Side-chain substitutions in a nanobody against ADP-ribose pyrophosphatase

The target, an ADP-ribose pyrophosphatase from Alphaproteobacteria: MGPAVSGSFADSYLGKLRAVIGSRPVLMPGARVIVEDSAGRILLIRRGDMKLWGWPAGSGEIGQSIEDTARQELLEEAGLTAHRLVPVGFSSHPVDDRILYPNGDVLHAFAMIFHCTEWAGEPQADGHESLDVRWFAQDALPEDRTLAVSRTLGALQRYKATGGAFQLI

The starting binder, a 119-residue nanobody: QLQLVESGGGLVQPGGSLRLSCEASGFAVSDYENYWYRQAPGKQRELVAFIDVFDRTKYADSVKGRFTISRDNAKNTVYLQMNSLRPEDTAIYYCVTGVPRGFYFRSYWGKGTPVTVSS

Predicted complex (target, then binder):
């Protein structure tokens, strides 16, 4: 059983790590999921009052495979159960994947990128009305999006265009 | 839904004190990091203080020693005790609750409470 994201931050792997190391930078493995429907639209999540759209994504917990992480984050953030996850790339950019939180914590994300075209459920925010989940056409992405949206979508597009070459970004 | 409601702002003389309150609903304040930000007219918002889920606190240099962040889990409320107030502390003060979520930071903001420090 992987750790639940619904608990307090203090009970999570990252929270427990932070209790010891404070705000020192960490490398954090995680997953990012591109859900694509039959019309070629991709699913994005509205992230808090930063007012930016981003991918379903999250960091791993002790006891989870990276595929388990992807499935759990998709279910929790978007309400979807993935039937199949295809690894298409990996993101670890020294600048664009470096995250500075408002509390001063720093995280460098090392994220597996999965593509998902088969799932169960209807897209739904994780129970917080201030968060939103929506489909977007790939050529009509929201202006207020994270850099990761364009970078990750580009990786998927190149994966398809190259006959399945795994993308390092 | 998640809500944060600030109160306790107002007009105060230099050297005076105020205690700001931020009552939360829809979640427990102890499960999240809690912040106070302020925004003076014509300036960018700045972090004033925070308390994390481990009760560690941090303060902006400009308020250190004068302001104290705390919370009362039974009342589900976060406080900012502001002592020795100065005219430069004049701002709208915002209560903010947040936590790292995956590779993102999820945050929720109150509407703000104005504080004016003037003779």
């Amino acid at each position: 059983m992987g750790p639940a994201v619904s608990g307090s931050f203090a009970d999570s792997y990252l929270g427990k790590l932070r209790a010891v190391i404070g705000s020192r930078p960490v490398l954090m493995p995680g997953a990012r999921v591109i859900v694509e429907d039959s019309a070629g639209r991709i699913l994005l999540i509205r992230r808090g009052d930063m007012k930016l759209w981003g991918w379903p994504a999250g960091s791993g917990e002790i006891g989870q495979s990276i595929e388990d992480t992807a499935r759990q984050e998709l279910l929790e953030e978007a309400g979807l159960t993935a039937h199949r996850l295809v690894p298409v790339g990996f993101s670890s950019h020294p600048v664009d994947d470096r995250i500075l939180y408002p509390n001063g914590d720093v995280l460098h994300a090392f994220a597996m990128i999965f593509h998902c075209t088969e799932w169960a459920g209807e897209p739904q925010a994780d129970g917080h009305e201030s968060l939103d989940v929506r489909w977007f056409a790939q050529d009509a992405l929201p202006e207020d999006r994270t850099l990761a949206v364009s970078r990750t979508l580009g990786a998927l597009q190149r994966y398809k265009a190259t006959g399945g070459a795994f993308q390092l970004i | 839904q998640l809500q944060l409601v600030e109160s306790g702002g107002g007009l105060v003389q230099p050297g005076g004190s105020l205690r700001l309150s931020c009552e939360a609903s829809g979640f427990a304040v102890s499960d999240y990091e809690n912040y106070w930000y302020r925004q003076a007219p014509g300036k960018q918002r700045e972090l004033v203080a925070f308390i994390d889920v481990f009760d560690r606190t941090k303060y902006a240099d400009s308020v250190k020693g004068r302001f104290t962040i705390s919370r009362d889990n039974a009342k589900n409320t976060v406080y900012l005790q502001m002592n020795s107030l100065r005219p430069e502390d004049t701002a709208i003060y915002y209560c903010v609750t947040g936590v790292p979520r995956g590779f993102y930071f999820r945050s929720y903001w109150g509407k703000g409470t104005p504080v004016t420090v003037s003779s």

The site on the target combines a largely nonpolar strand surface (Met28, Gly30, Ile99, Leu107, Ala109) with helix residues such as Phe9, Arg18 and Glu76, and loops bearing Pro102, Asn103, His128 and Glu129. Both chains are numbered sequentially, without an antibody numbering scheme. All structures and changes in binding described here are computed rather than measured.

The first variant pairs Y104V with S107N in CDR3. Binder Tyr104 rests against target Arg47 and Ala57 and hydrogen-bonds to the Trp55 backbone, while binder Ser107 grazes target Gly48 and Asp49. Modeling suggests that the binder loses affinity relative to the start, which remains the running best. The variant cannot be placed reliably on the target. Loss of the large ring is a plausible cause, although the two substitutions cannot be separated.

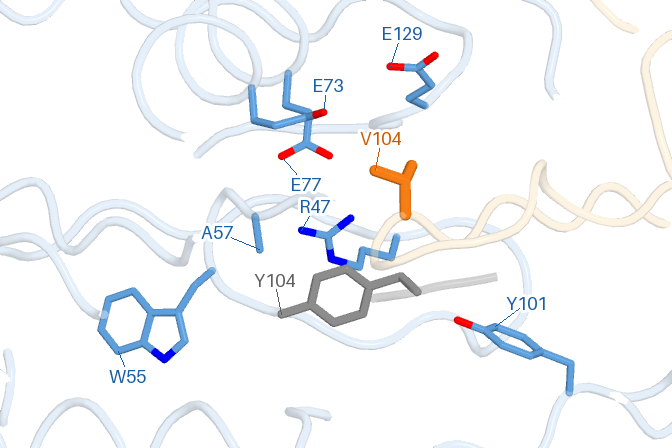
Y104V, with the old side chain gray, the new one orange, and target residues, including Arg47, Trp55 and Ala57, blue. Each close-up shows one of several predicted models, with close polar atoms joined by dashes; the description keeps to bonds found in a majority of the models.

Y35Q replaces a CDR1 tyrosine that lies against target Pro102 and Asn103. Judged against the running best, it confers diminished predicted binding and is dropped. No dependable model of the complex emerges, but a flexible glutamine probably covers this loop less well than a flat ring.

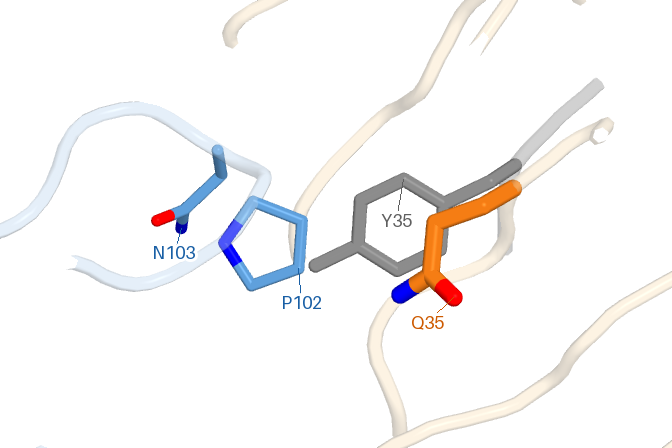
Y35Q beside target Pro102 and Asn103.

R106K alters a CDR3 arginine that only brushes target His128. Computed binding remains comparable, so the arginine stays. The lysine forms a salt bridge with target Glu129, while binder Leu2 loses contact with target His128. Either positive side chain appears to serve here.

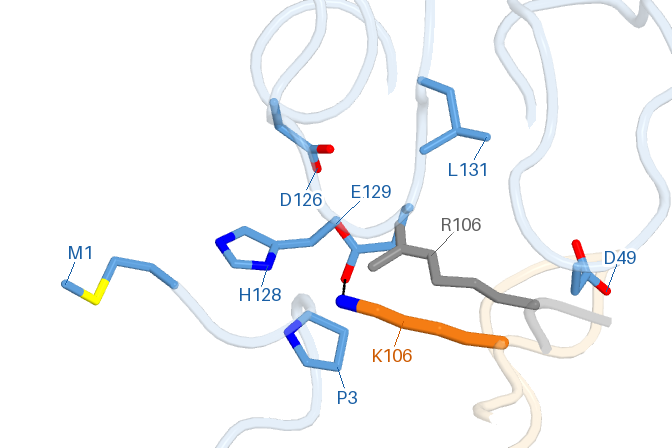
R106K near target Asp49, His128 and Glu129.

R101K makes the same exchange at a CDR3 arginine that forms salt bridges with target Glu73 and Glu76. Modeling suggests that the binder gains affinity, and this variant becomes the running best. Lysine pairs with the same glutamates, so the contacts do not explain the gain, though its smaller charged group may fit more easily.

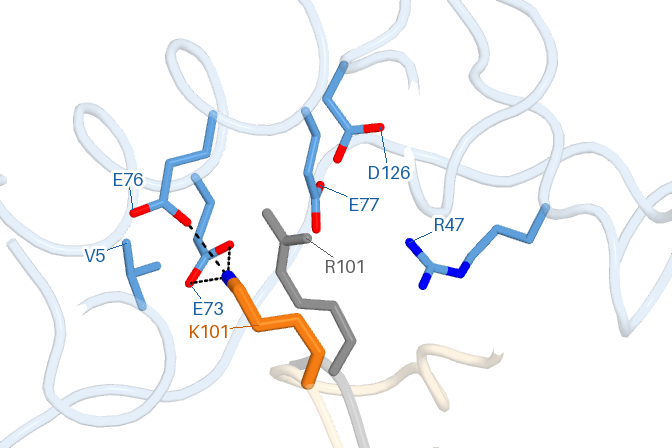
R101K among target Glu73, Glu76 and Glu77.

F54Q removes a CDR2 ring that sits against target Ala10, Arg18 and Ala19. Compared with the running best, it confers weaker predicted binding and is set aside. The variant's placement is uncertain. The alanines and the hydrocarbon stem of the arginine presumably suit phenylalanine better than a polar amide.

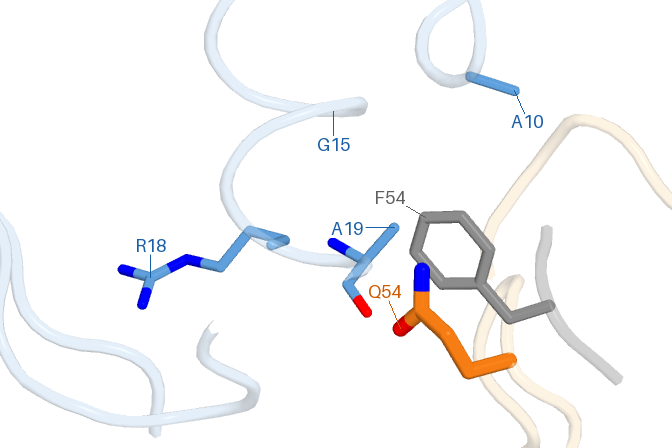
F54Q facing target Ala10, Gly15, Arg18 and Ala19.

R106Y returns to binder Arg106, which in the running best forms a salt bridge with target Glu129. Predicted binding deteriorates, and arginine is retained. Tyrosine still touches that glutamate and hydrogen-bonds to its backbone, but cannot pair with its charge. Since lysine is tolerated, the positive charge seems to be what matters.

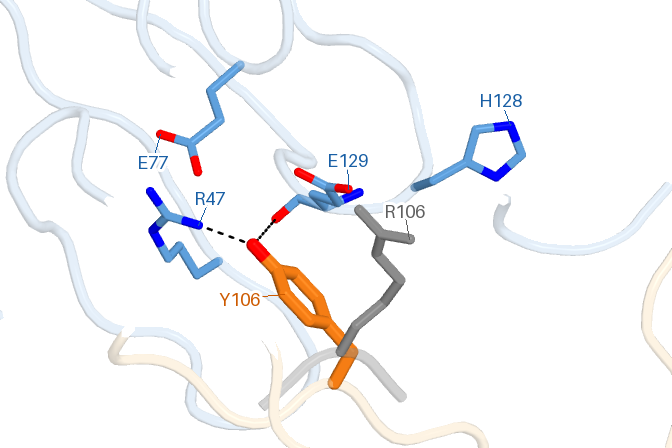
R106Y near target Arg47, His128 and Glu129.

The next variant combines E33D in CDR1 with Y108F in CDR3. Binder Glu33 leans on target Asn103 and hydrogen-bonds to it, while binder Tyr108 skims target His128. Modeling suggests a gain in affinity, and both substitutions enter the running best. The shorter aspartate keeps the hydrogen bond, and the phenylalanine meets target Glu129. Either change, or both, could be responsible.

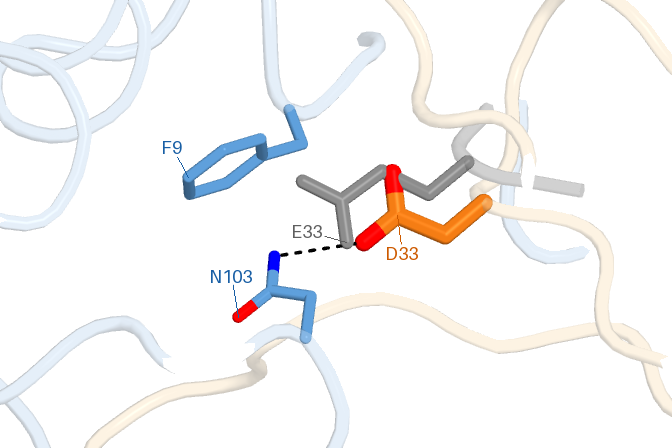
E33D with target Phe9 and Asn103.

Y104F removes the hydroxyl from binder Tyr104, which now contacts target Arg47 and Met50 and hydrogen-bonds to the Trp55 backbone. Judged against the running best, it confers essentially no change in predicted binding and is not adopted. Phenylalanine loses the hydrogen bond but keeps the other contacts and adds target Ala57, while binder Lys101 gains a salt bridge to target Glu129. The ring seems to matter more than its hydroxyl.

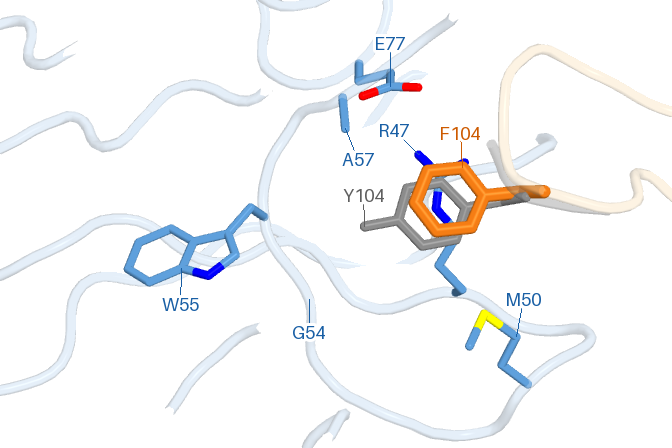
Y104F among target Arg47, Met50, Trp55 and Ala57.

V29L enlarges a CDR1 residue that has no lasting contact with the target. Computed binding remains comparable, and valine stays. Leucine also fails to engage the target, which may explain the indifference. The salt bridge between binder Lys101 and target Glu129 appears here too, again without evident benefit.

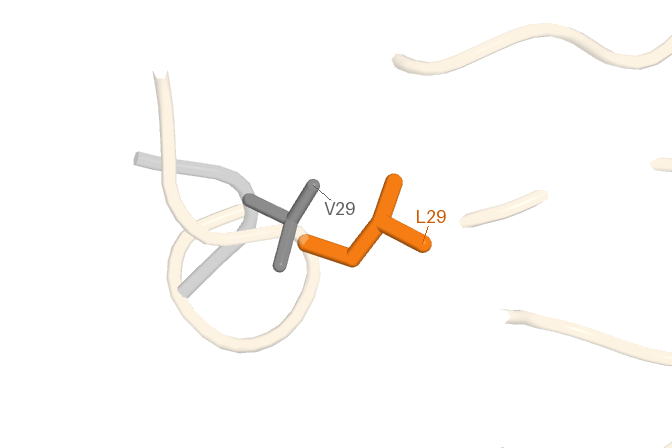
V29L, with no target residue close enough to draw.

D52T replaces a CDR2 aspartate that likewise makes no persistent target contact. Modeling suggests that the binder gains affinity, and the substitution is carried forward. Threonine also stays clear of the target, so direct contacts offer no explanation. Removing a negative charge or adjusting the loop's shape might help indirectly.

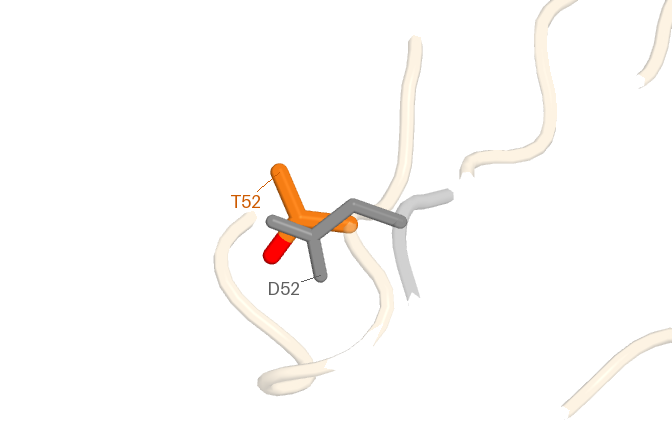
D52T, with no target residue near enough to show.

F50T and F103V together replace two aromatic residues. Binder Phe50 in CDR2 touches target Asn103, while binder Phe103 in CDR3 lies across target Met28, Gly30, Gly58, Ser59, Ile99, Leu107 and Ala109. Against the running best, the pair confers diminished predicted binding and is discarded. Threonine still reaches target Asn103, but valine retains only target Ile99. An underfilled nonpolar surface is the likely cause, though F50T may contribute.

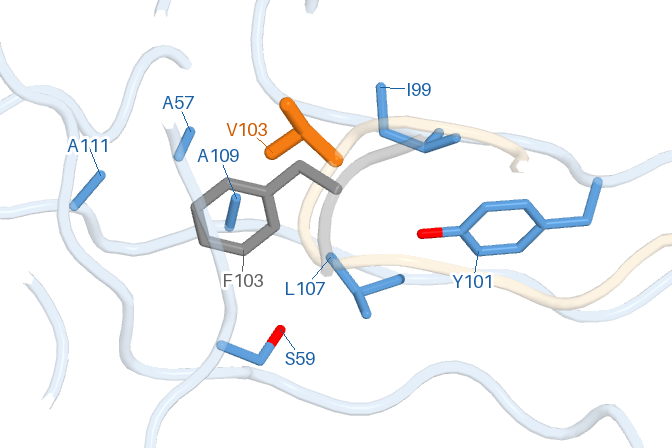
F103V near target Ser59, Ile99, Leu107 and Ala109.

Another variant couples F103R with F105T. Binder Phe103 covers the same strand surface, and binder Phe105 rests on target Tyr101 and Pro102. Predicted binding deteriorates sharply, and the running best stands. No reliable bound arrangement is found. Placing a charge on a nonpolar surface while removing a nearby ring is probably costly, but the share due to each is unknown.

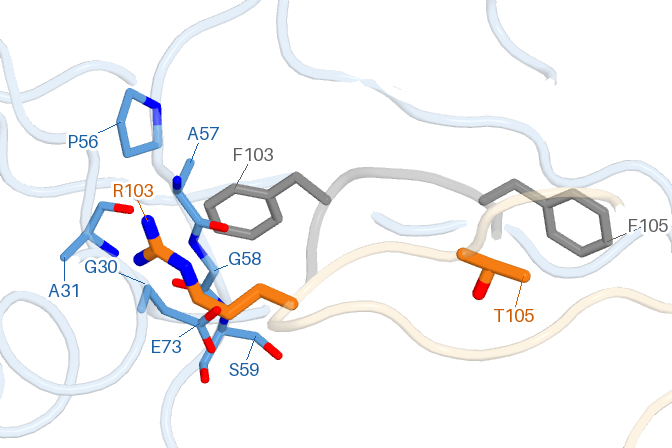
F103R and F105T laid onto the earlier design's pose, near target Gly30, Ala57, Gly58 and Ser59.

F105N changes only the binder ring that rests on target Tyr101 and Pro102. Modeling suggests that the binder loses affinity, so phenylalanine is kept. Asparagine touches the same residues, but a small polar amide likely complements their rings less well than an aromatic face does.

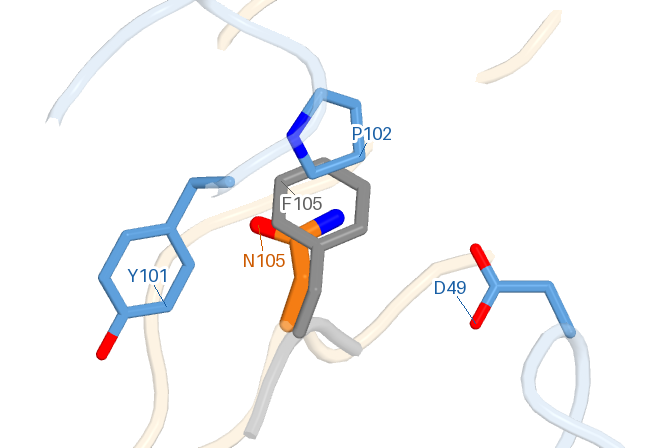
F105N beside target Asp49, Tyr101 and Pro102.

Y104F is next combined with the reversion F108Y. Binder Tyr104 still contacts target Arg47, Met50 and the Trp55 backbone, whereas binder Phe108 now has no consistent partner. Judged against the running best, the pair confers improved predicted binding, and both are adopted. Binder Phe104 nestles among target Ile45, Arg47, Ala57, Glu77 and Glu129, and binder Tyr108 hydrogen-bonds to target His128. Elsewhere in CDR3, Pro100 reaches target Leu14, Arg106 meets target His128, and the Phe105 backbone hydrogen-bonds to target Asp49. Because Y104F alone is neutral in an earlier background, the gain may reflect the restored tyrosine or a joint resettling of the loop.

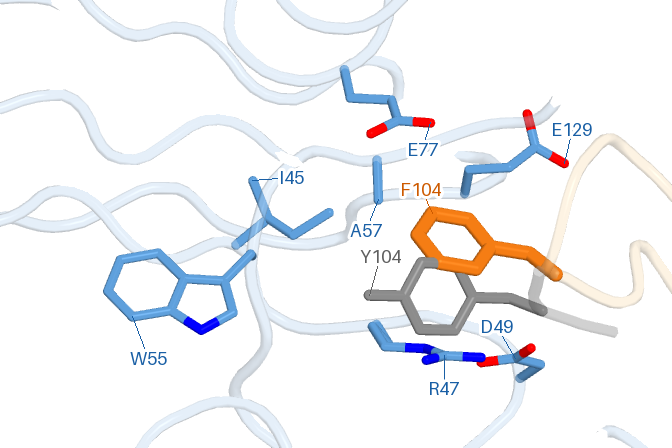
Y104F among target Ile45, Arg47, Ala57, Glu77 and Glu129.

F104Y with R106N alters that nestled ring along with binder Arg106, which touches target His128 and forms a salt bridge with Glu129. Computed binding deteriorates, and neither substitution is kept. Tyrosine regains its bond to the target Trp55 backbone but keeps only Arg47 of the phenylalanine's neighbors, and asparagine touches target Glu129 without pairing charges. Binder Pro100 also loses target Leu14, although binder Arg56 and Lys101 gain polar contacts. The result fits a preference for positive charge at binder position 106 without isolating it.

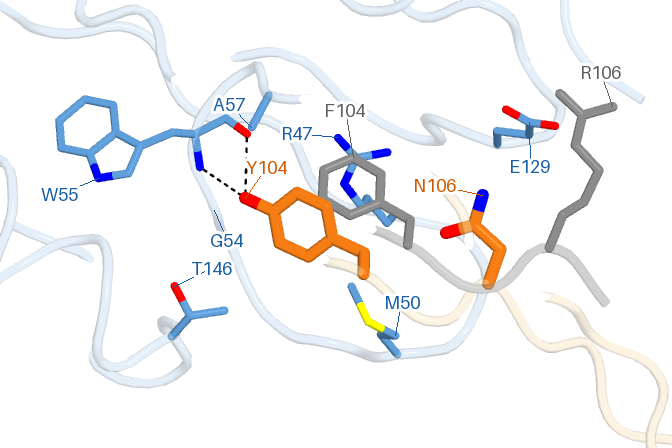
F104Y and R106N near target Arg47, Trp55 and Glu129.

The best design overall carries E33D, D52T, R101K and Y104F, with position 108 back at tyrosine. It is predicted to bind far better than the start, and its interface is modeled with confidence.

Its sequence is: QLQLVESGGGLVQPGGSLRLSCEASGFAVSDYDNYWYRQAPGKQRELVAFITVFDRTKYADSVKGRFTISRDNAKNTVYLQMNSLRPEDTAIYYCVTGVPKGFFFRSYWGKGTPVTVSS

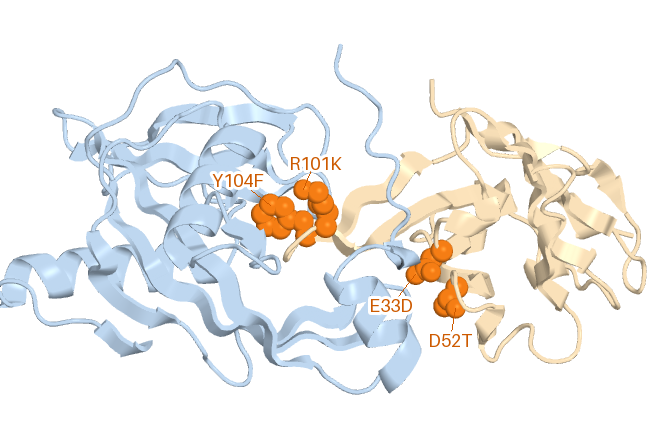
The final complex, with the target pale blue, the binder pale orange and side chains that differ from the start as orange spheres.

Against this target, the predictions favor an aromatic CDR3 core flanked by positive charges. Binder Phe103 covers the nonpolar strand surface, a ring at position 104 lies against target Arg47, and binder Phe105 meets target Tyr101 and Pro102. The best combination has phenylalanine at 104 with tyrosine at 108. Lysine is preferred to arginine at binder position 101, near target Glu76, while either serves at 106, near target Glu129.

Outside CDR3, the predictions favor keeping binder Tyr35 against target Pro102 and Asn103, and binder Phe54 against target Arg18 and Ala19. Aspartate at binder position 33 preserves a hydrogen bond, and threonine is preferred to aspartate at 52 despite making no steady contact. The changes they disfavor are those that trade the interface's aromatic rings for small, polar or charged side chains, or that remove the positive charge at position 106.